A histidine set among aromatic and aliphatic side chains marked the binding site on the target, a hemoglobin from Bacteroidota. The starting design was a three-helix minibinder of 68 residues. All structures and binding effects described here were computed, and none was measured.

Target sequence: MTLSEIDTVQQSLRSLAVTDRAAMGAVFYDKLFTDHPNLRRMFPVDMTLQHQKLVDMLFSIVAHLDKADNFRPLLIAMGKRHLVYGVKPFHYRMVGSALLFMLQQFLKNDYTRETKQAWLACLEEVSEIMQHGKTGE

Starting binder: SSEAAAIVAFFALAYIENGYGEEAEEFLKSALKNAKEEGDEELYRILLKMRDEVRKVRKEREEKEKKQ

Co-folded model of the target and the binder:
């Protein structure tokens, strides 16, 4: 990611600072289950706890993009655990697609082509670190 | 199915690595109940292993956070 892309993504976080994170999480999971209906039965009937914590995780990772020492070890550890249970590139793409949809819905007119491309670069880098265990550049 | 296990792992293990141990265990509790109700024995066994790992990580993290 470029410094400009990091700044753009972090600016998106600031514009969403007053937005209801539980509502954002609800949009994410609704999209995920719409695209992949067979998954719904595996998740809690009451998703209230999960809605906000998903968004809290995303915001925490993004807030540290300029400080690789803080987030890369976390992402590597998550990716290693995922491999044990058969998590594949396809699963990262499923989640990424639902995250982008969520961001589009809540950023609205701020979801410009530049902002979308910066978020795509962010999600790709996070996914690459998790899948391949690469430490910083 | 193996697809269901991978998705549950995606979220539960992300929660535990981010310090959301209660959320990870509640998620796995629900997934275990659903796997048992559907009679998916293979998924149930995988989810039990995953819960044991989550509980171990949670305990280790709590012990570290009680450091000096």
């Amino acid at each position: 990611m470029t410094l400009s892309e990091i700044d753009t993504v972090q600016q998106s976080l600031r514009s969403l600072a007053v937005t209801d994170r539980a509502a954002m999480g609800a949009v994410f999971y609704d999209k995920l289950f719409t695209d992949h209906p067979n998954l719904r039965r595996m998740f809690p009937v009451d998703m209230t706890l999960q809605h906000q914590k998903l968004v809290d995780m995303l915001f925490s990772i993004v807030a540290h993009l300029d400080k690789a020492d803080n987030f890369r070890p976390l992402l590597i550890a998550m990716g290693k655990r995922h491999l044990v249970y058969g998590v594949k590139p396809f699963h990262y793409r499923m989640v990424g697609s639902a995250l982008l949809f969520m961001l589009q819905q809540f950023l609205k007119n701020d979801y410009t082509r530049e902002t979308k491309q910066a978020w795509l670069a962010c999600l790709e880098e996070v996914s690459e670190i998790m899948q391949h265990g690469k430490t910083g550049e | 199915s193996s697809e269901a296990a991978a998705i549950v792992a995606f979220f539960a293990l992300a929660y535990i690595e981010n310090g959301y141990g209660e959320e990870a265990e509640e998620f796995l509790k629900s997934a275990l109940k659903n796997a048992k109700e559907e009679g998916d024995e293979e998924l149930y066994r995988i989810l039990l292993k995953m819960r044991d790992e989550v509980r171990k990580v949670r305990k280790e993290r709590e012990e570290k956070e009680k450091k000096q």

The binder's first helix placed F10 beside that histidine, target H82, and F11 among target F28, Y29, L32, F43, L54 and V95. Each round mutated one binder residue in the best design so far, called the parent.

## Round 1: E23T

E23T scored above the starting design and became the parent. Like glutamate, threonine packed against target L49 and K53 from the second helix. Nearby, binder Y15 gained hydrogen bonds to target Q50 and the L54 backbone, while A9 gained a backbone hydrogen bond to target H82. The shorter side chain may have let the first helix settle more closely.

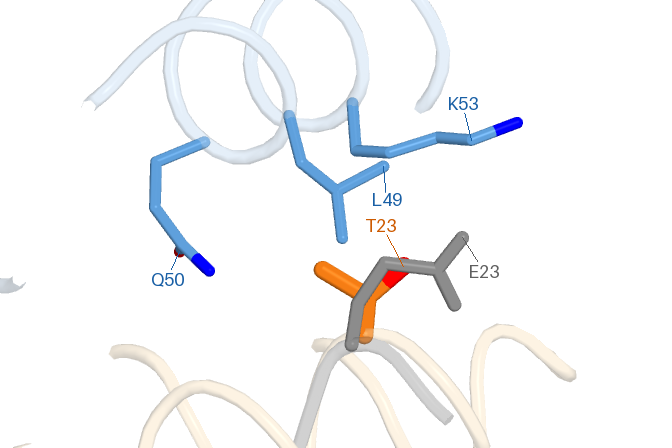
E23T beside target L49, Q50 and K53, with the old side chain in gray, the new one in orange and target residues in blue. Dashes in these pictures mark polar contacts in a single prediction; the discussion ignores those that don't recur across predictions.

## Round 2: I7A

With I7A, the modelled interaction got weaker. Isoleucine had reached from the first helix to target L39, F43, H91 and M94, whereas alanine touched only L39. A lone methyl group probably left this largely hydrophobic pocket underfilled.

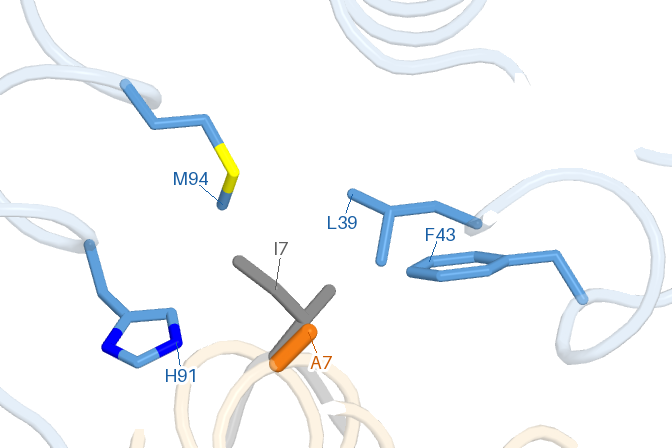
I7A with target L39, F43, H91 and M94.

## Round 3: Y15V

Y15V ranked far lower than the parent. This first-helix tyrosine had packed against target K53, L54 and M57 and formed hydrogen bonds with Q50 and the L54 backbone. The variant could not be placed reliably on the target, plausibly because valine offers neither a broad ring nor a hydroxyl.

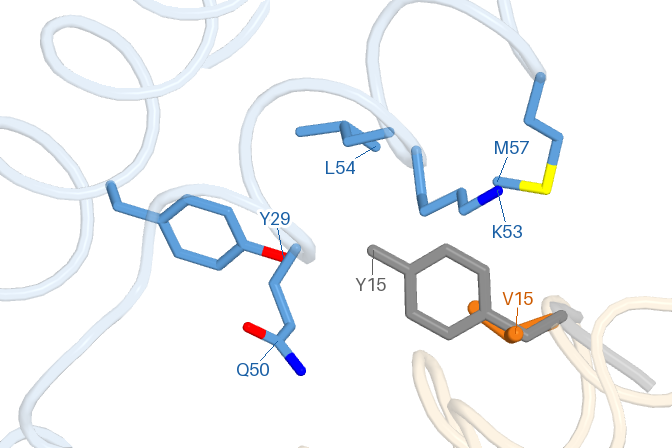
Y15V with target Y29, Q50, K53, L54 and M57.

## Round 4: T23Q

T23Q scored below the parent. Glutamine kept the contacts with target L49 and K53 and added a backbone hydrogen bond to Q50, but binder Y15 lost its packing and hydrogen bond with target L54. Threonine had now outranked both a charged and a neutral longer residue, suggesting that compactness mattered more than charge.

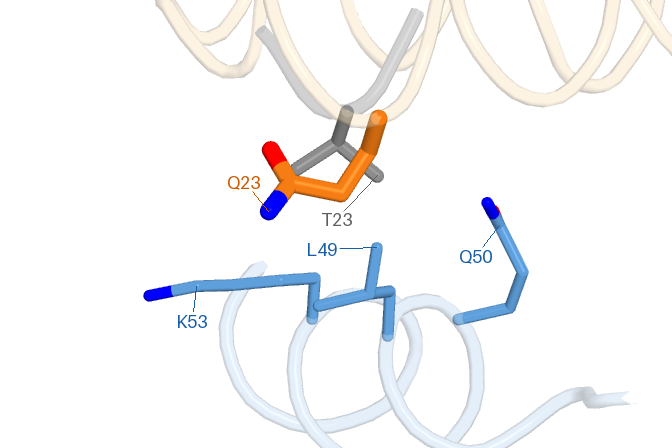
T23Q with target L49, Q50 and K53.

## Round 5: A4L

A4L left the ranking essentially unchanged. Both residues rested on target M42 near the start of the first helix, so the added bulk found no new partner. Gains elsewhere, including a hydrogen bond from binder S30 to the target M42 backbone, came with losses such as the bond from binder Y15 to the target L54 backbone.

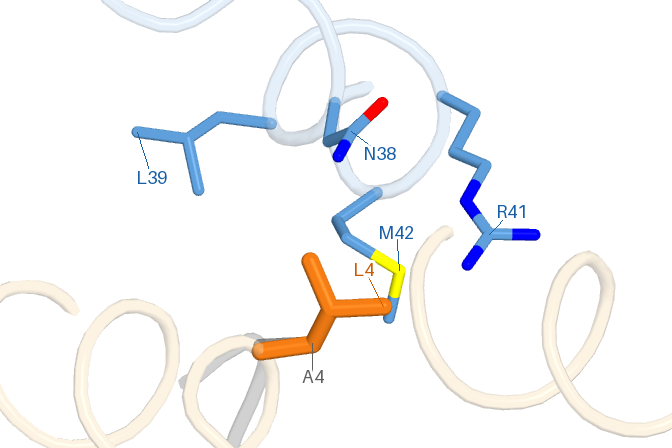
A4L with target N38, L39, R41 and M42.

## Round 6: E26D

E26D scored about level with the parent. Aspartate preserved both the negative charge and the contact with target L49, and this second-helix position appeared indifferent to the loss of a methylene group.

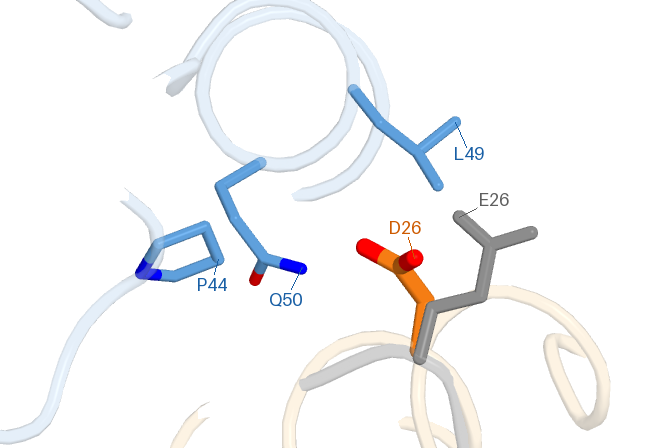
E26D with target P44, L49 and Q50.

## Round 7: E17P

E17P made the modelled interaction much weaker. Glutamate, late in the first helix, had lain against target M78 and formed a salt bridge with R81. No dependable binding geometry emerged for the variant. Proline removes the charge and also disrupts helical hydrogen bonding, and either effect could have been responsible.

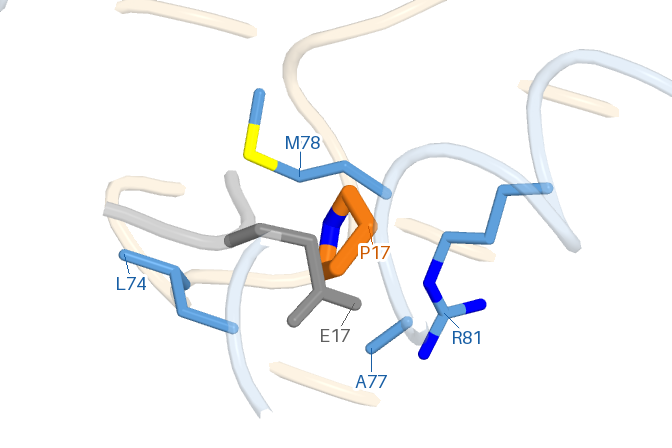
E17P, laid onto the parent's pose, with target L74, A77, M78 and R81.

## Round 8: I7L

The parent ranked higher than its I7L variant. Leucine still met target L39, H91 and M94 but, like alanine, missed F43. Since leucine and isoleucine are the same size, the pocket seemed to select for shape as well as hydrophobic volume.

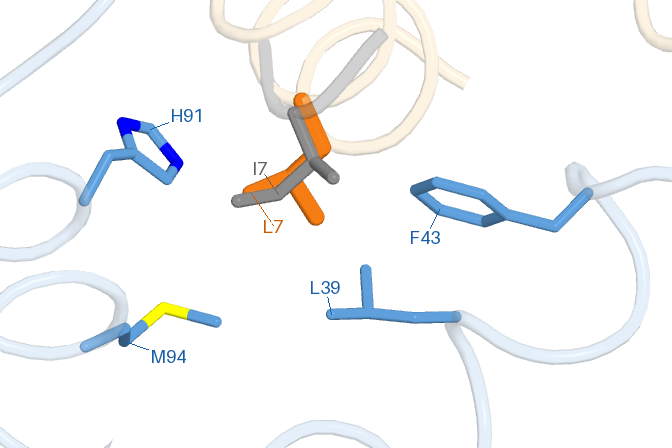
I7L with target L39, F43, H91 and M94.

## Round 9: E53P

E53P scored far below the parent. From the third helix, glutamate had formed a salt bridge with target R81 and a hydrogen bond with Y85, and proline hardly reached either. Binder A9 and Y15 also lost hydrogen bonds to the target, so helix distortion may have compounded the local loss.

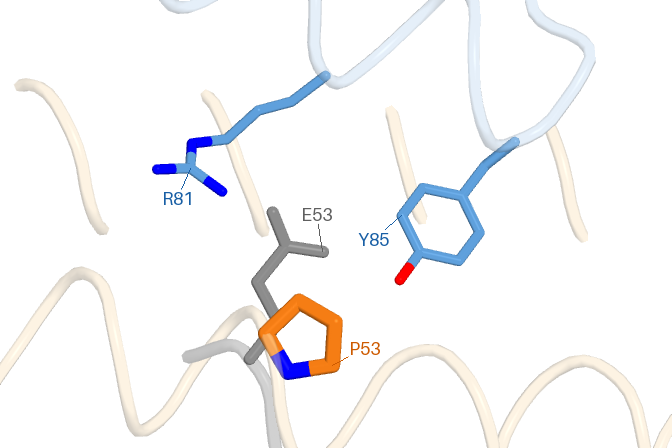
E53P with target R81 and Y85.

## Round 10: E53R

E53R also ranked lower, though by less than E53P. Arginine lost the same salt bridge and hydrogen bond and brought a positive charge close to target R81. Because arginine is well suited to helices, this result pointed to the acidic group itself as useful here.

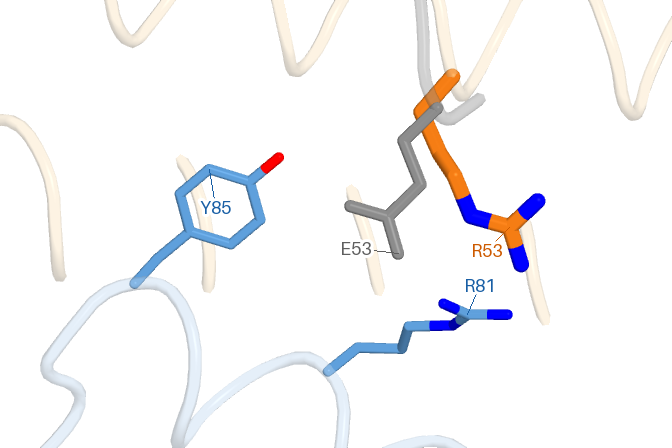
E53R with target R81 and Y85.

## Round 11: F27L

The modelled interaction got stronger with F27L, which was carried forward alongside E23T as the new parent. Phenylalanine, in the second helix, had touched target F43, P44 and Q50, and leucine retained only F43. However, binder T23 gained packing and a backbone hydrogen bond with target Q50, and binder E17 reached target L74. The smaller side chain may have allowed its neighbours a better fit, outweighing its own lost contacts.

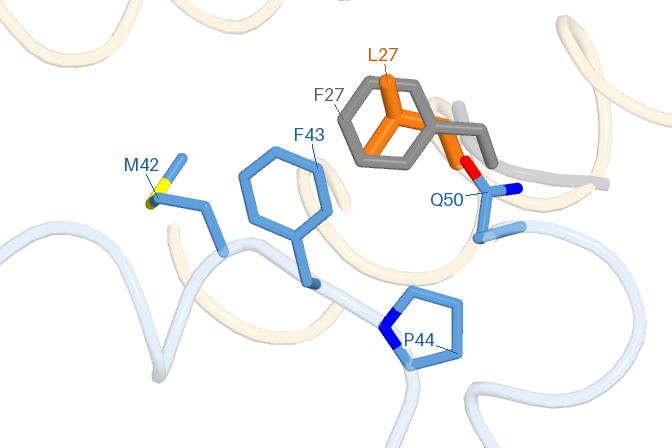
F27L with target M42, F43, P44 and Q50.

## Round 12: A31S

A31S ranked about the same as the new parent. Serine added some packing against target M42, while binder E17 lost contact with target L74. The hydrogen bond from this second-helix position to M42 persisted, as expected for a bond between two backbones.

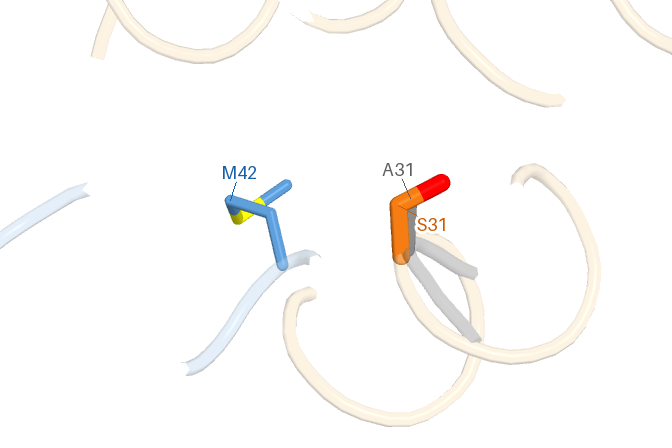
A31S with target M42.

## Round 13: V57I

V57I made no appreciable difference to the score. Valine, in the third helix, had only grazed target R81, and the longer isoleucine packed against it. This modest nonpolar contact apparently added little at an arginine already paired with binder E17 and E53.

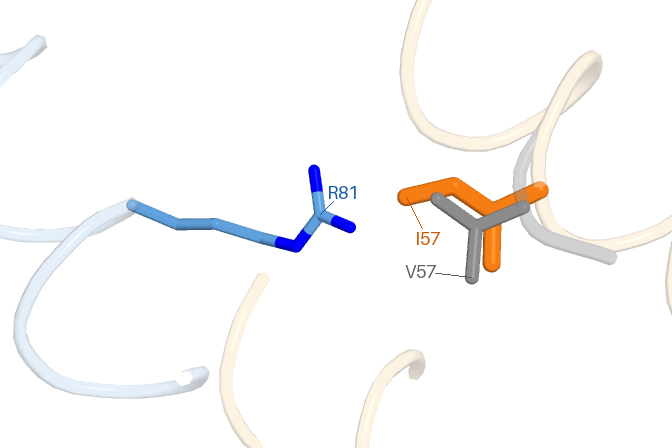
V57I with target R81.

## Round 14: A9V

A9V ranked below the parent. Valine kept alanine's contact with target Y85 and added V87, but binder Y15 lost its hydrogen bond to target Y29, and binder T23 no longer packed against target Q50. The branched side chain, less favorable in a helix than alanine, may have shifted the first helix.

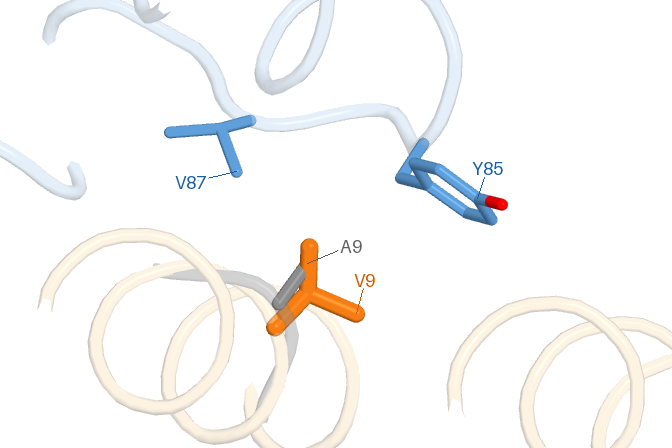
A9V with target Y85 and V87.

## Round 15: A4L

A4L, now made in the parent carrying F27L, again scored about the same. Leucine still touched only target M42. Binder I7 lost its contacts with target F43, H91 and M94, and the contacts did not explain why this carried no clear penalty when mutating I7 had.

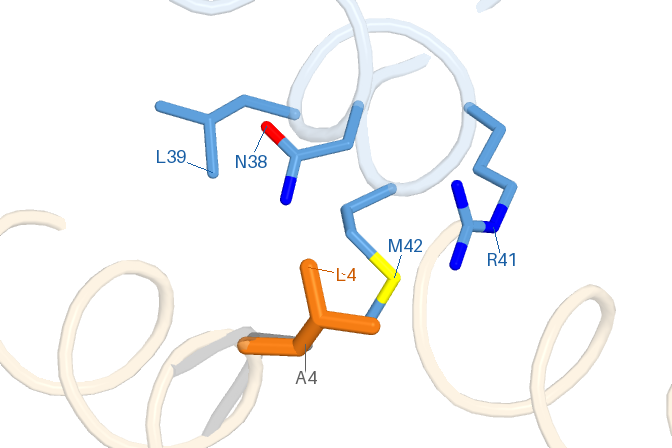
A4L with target N38, L39, R41 and M42.

## Round 16: N34Q

With N34Q, the modelled interaction held steady. Both amides packed against target R41 and M42 from the second helix, and binder E38 gained some packing with R41. The position seemed to accommodate either length.

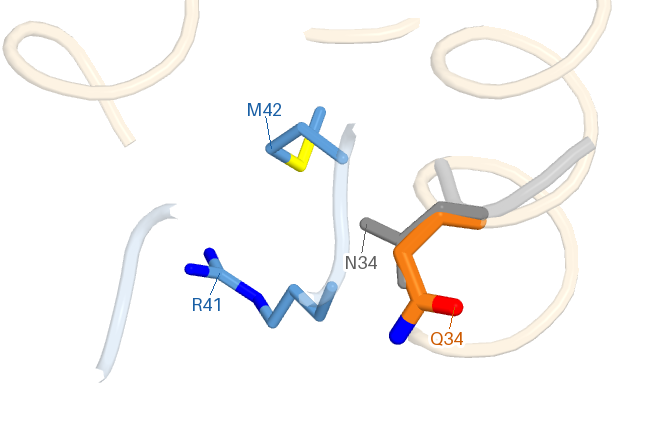
N34Q with target R41 and M42.

## Round 17: A6H

A6H ranked neither clearly higher nor lower. In the first helix, histidine traded alanine's contact with target V87 for G86 and added a hydrogen bond to H91. Lost contacts between binder A9 and target Y85, and between binder Y15 and target Y29, may have offset that gain.

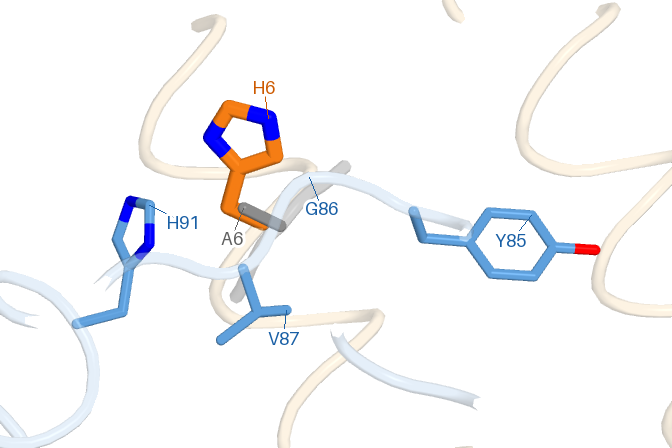
A6H with target Y85, G86, V87 and H91.

## The final design

The best design carried only E23T and F27L. It ranked far higher than the starting design, and its interface was predicted with confidence.

Final binder: SSEAAAIVAFFALAYIENGYGETAEELLKSALKNAKEEGDEELYRILLKMRDEVRKVRKEREEKEKKQ

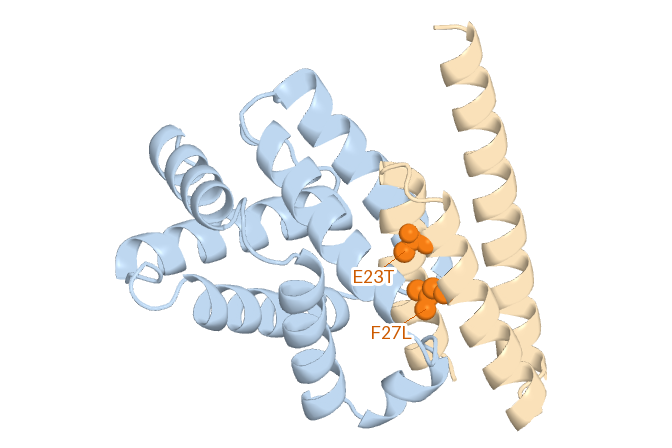
The final complex, with the target in pale blue, the binder in pale orange and the side chains that differ from the start as orange spheres.

## What the target favored

The predictions favored a first helix that filled the hydrophobic site. Binder position 7 did best with isoleucine against target L39, F43, H91 and M94. Position 15 strongly preferred tyrosine to valine, packing on target K53, L54 and M57 while hydrogen bonding to Y29 and the Q50 and L54 backbones. Binder F10 and F11 made extensive contacts but were never mutated, so their importance remained an inference.

Around this core, the predictions favored glutamates at binder positions 17 and 53, both paired with target R81, although position 17 was compared only with proline. They also favored smaller side chains at three positions: threonine at 23 beside target L49 and K53, leucine at 27 against target F43, and alanine at 9 against target Y85. The mutations tried at binder positions 4, 6, 26, 31, 34 and 57 were tolerated without benefit.

The predictions argued against proline in the contacting helices, positive charge facing target R81, shrinking binder I7 or Y15, and adding bulk simply to gain contacts.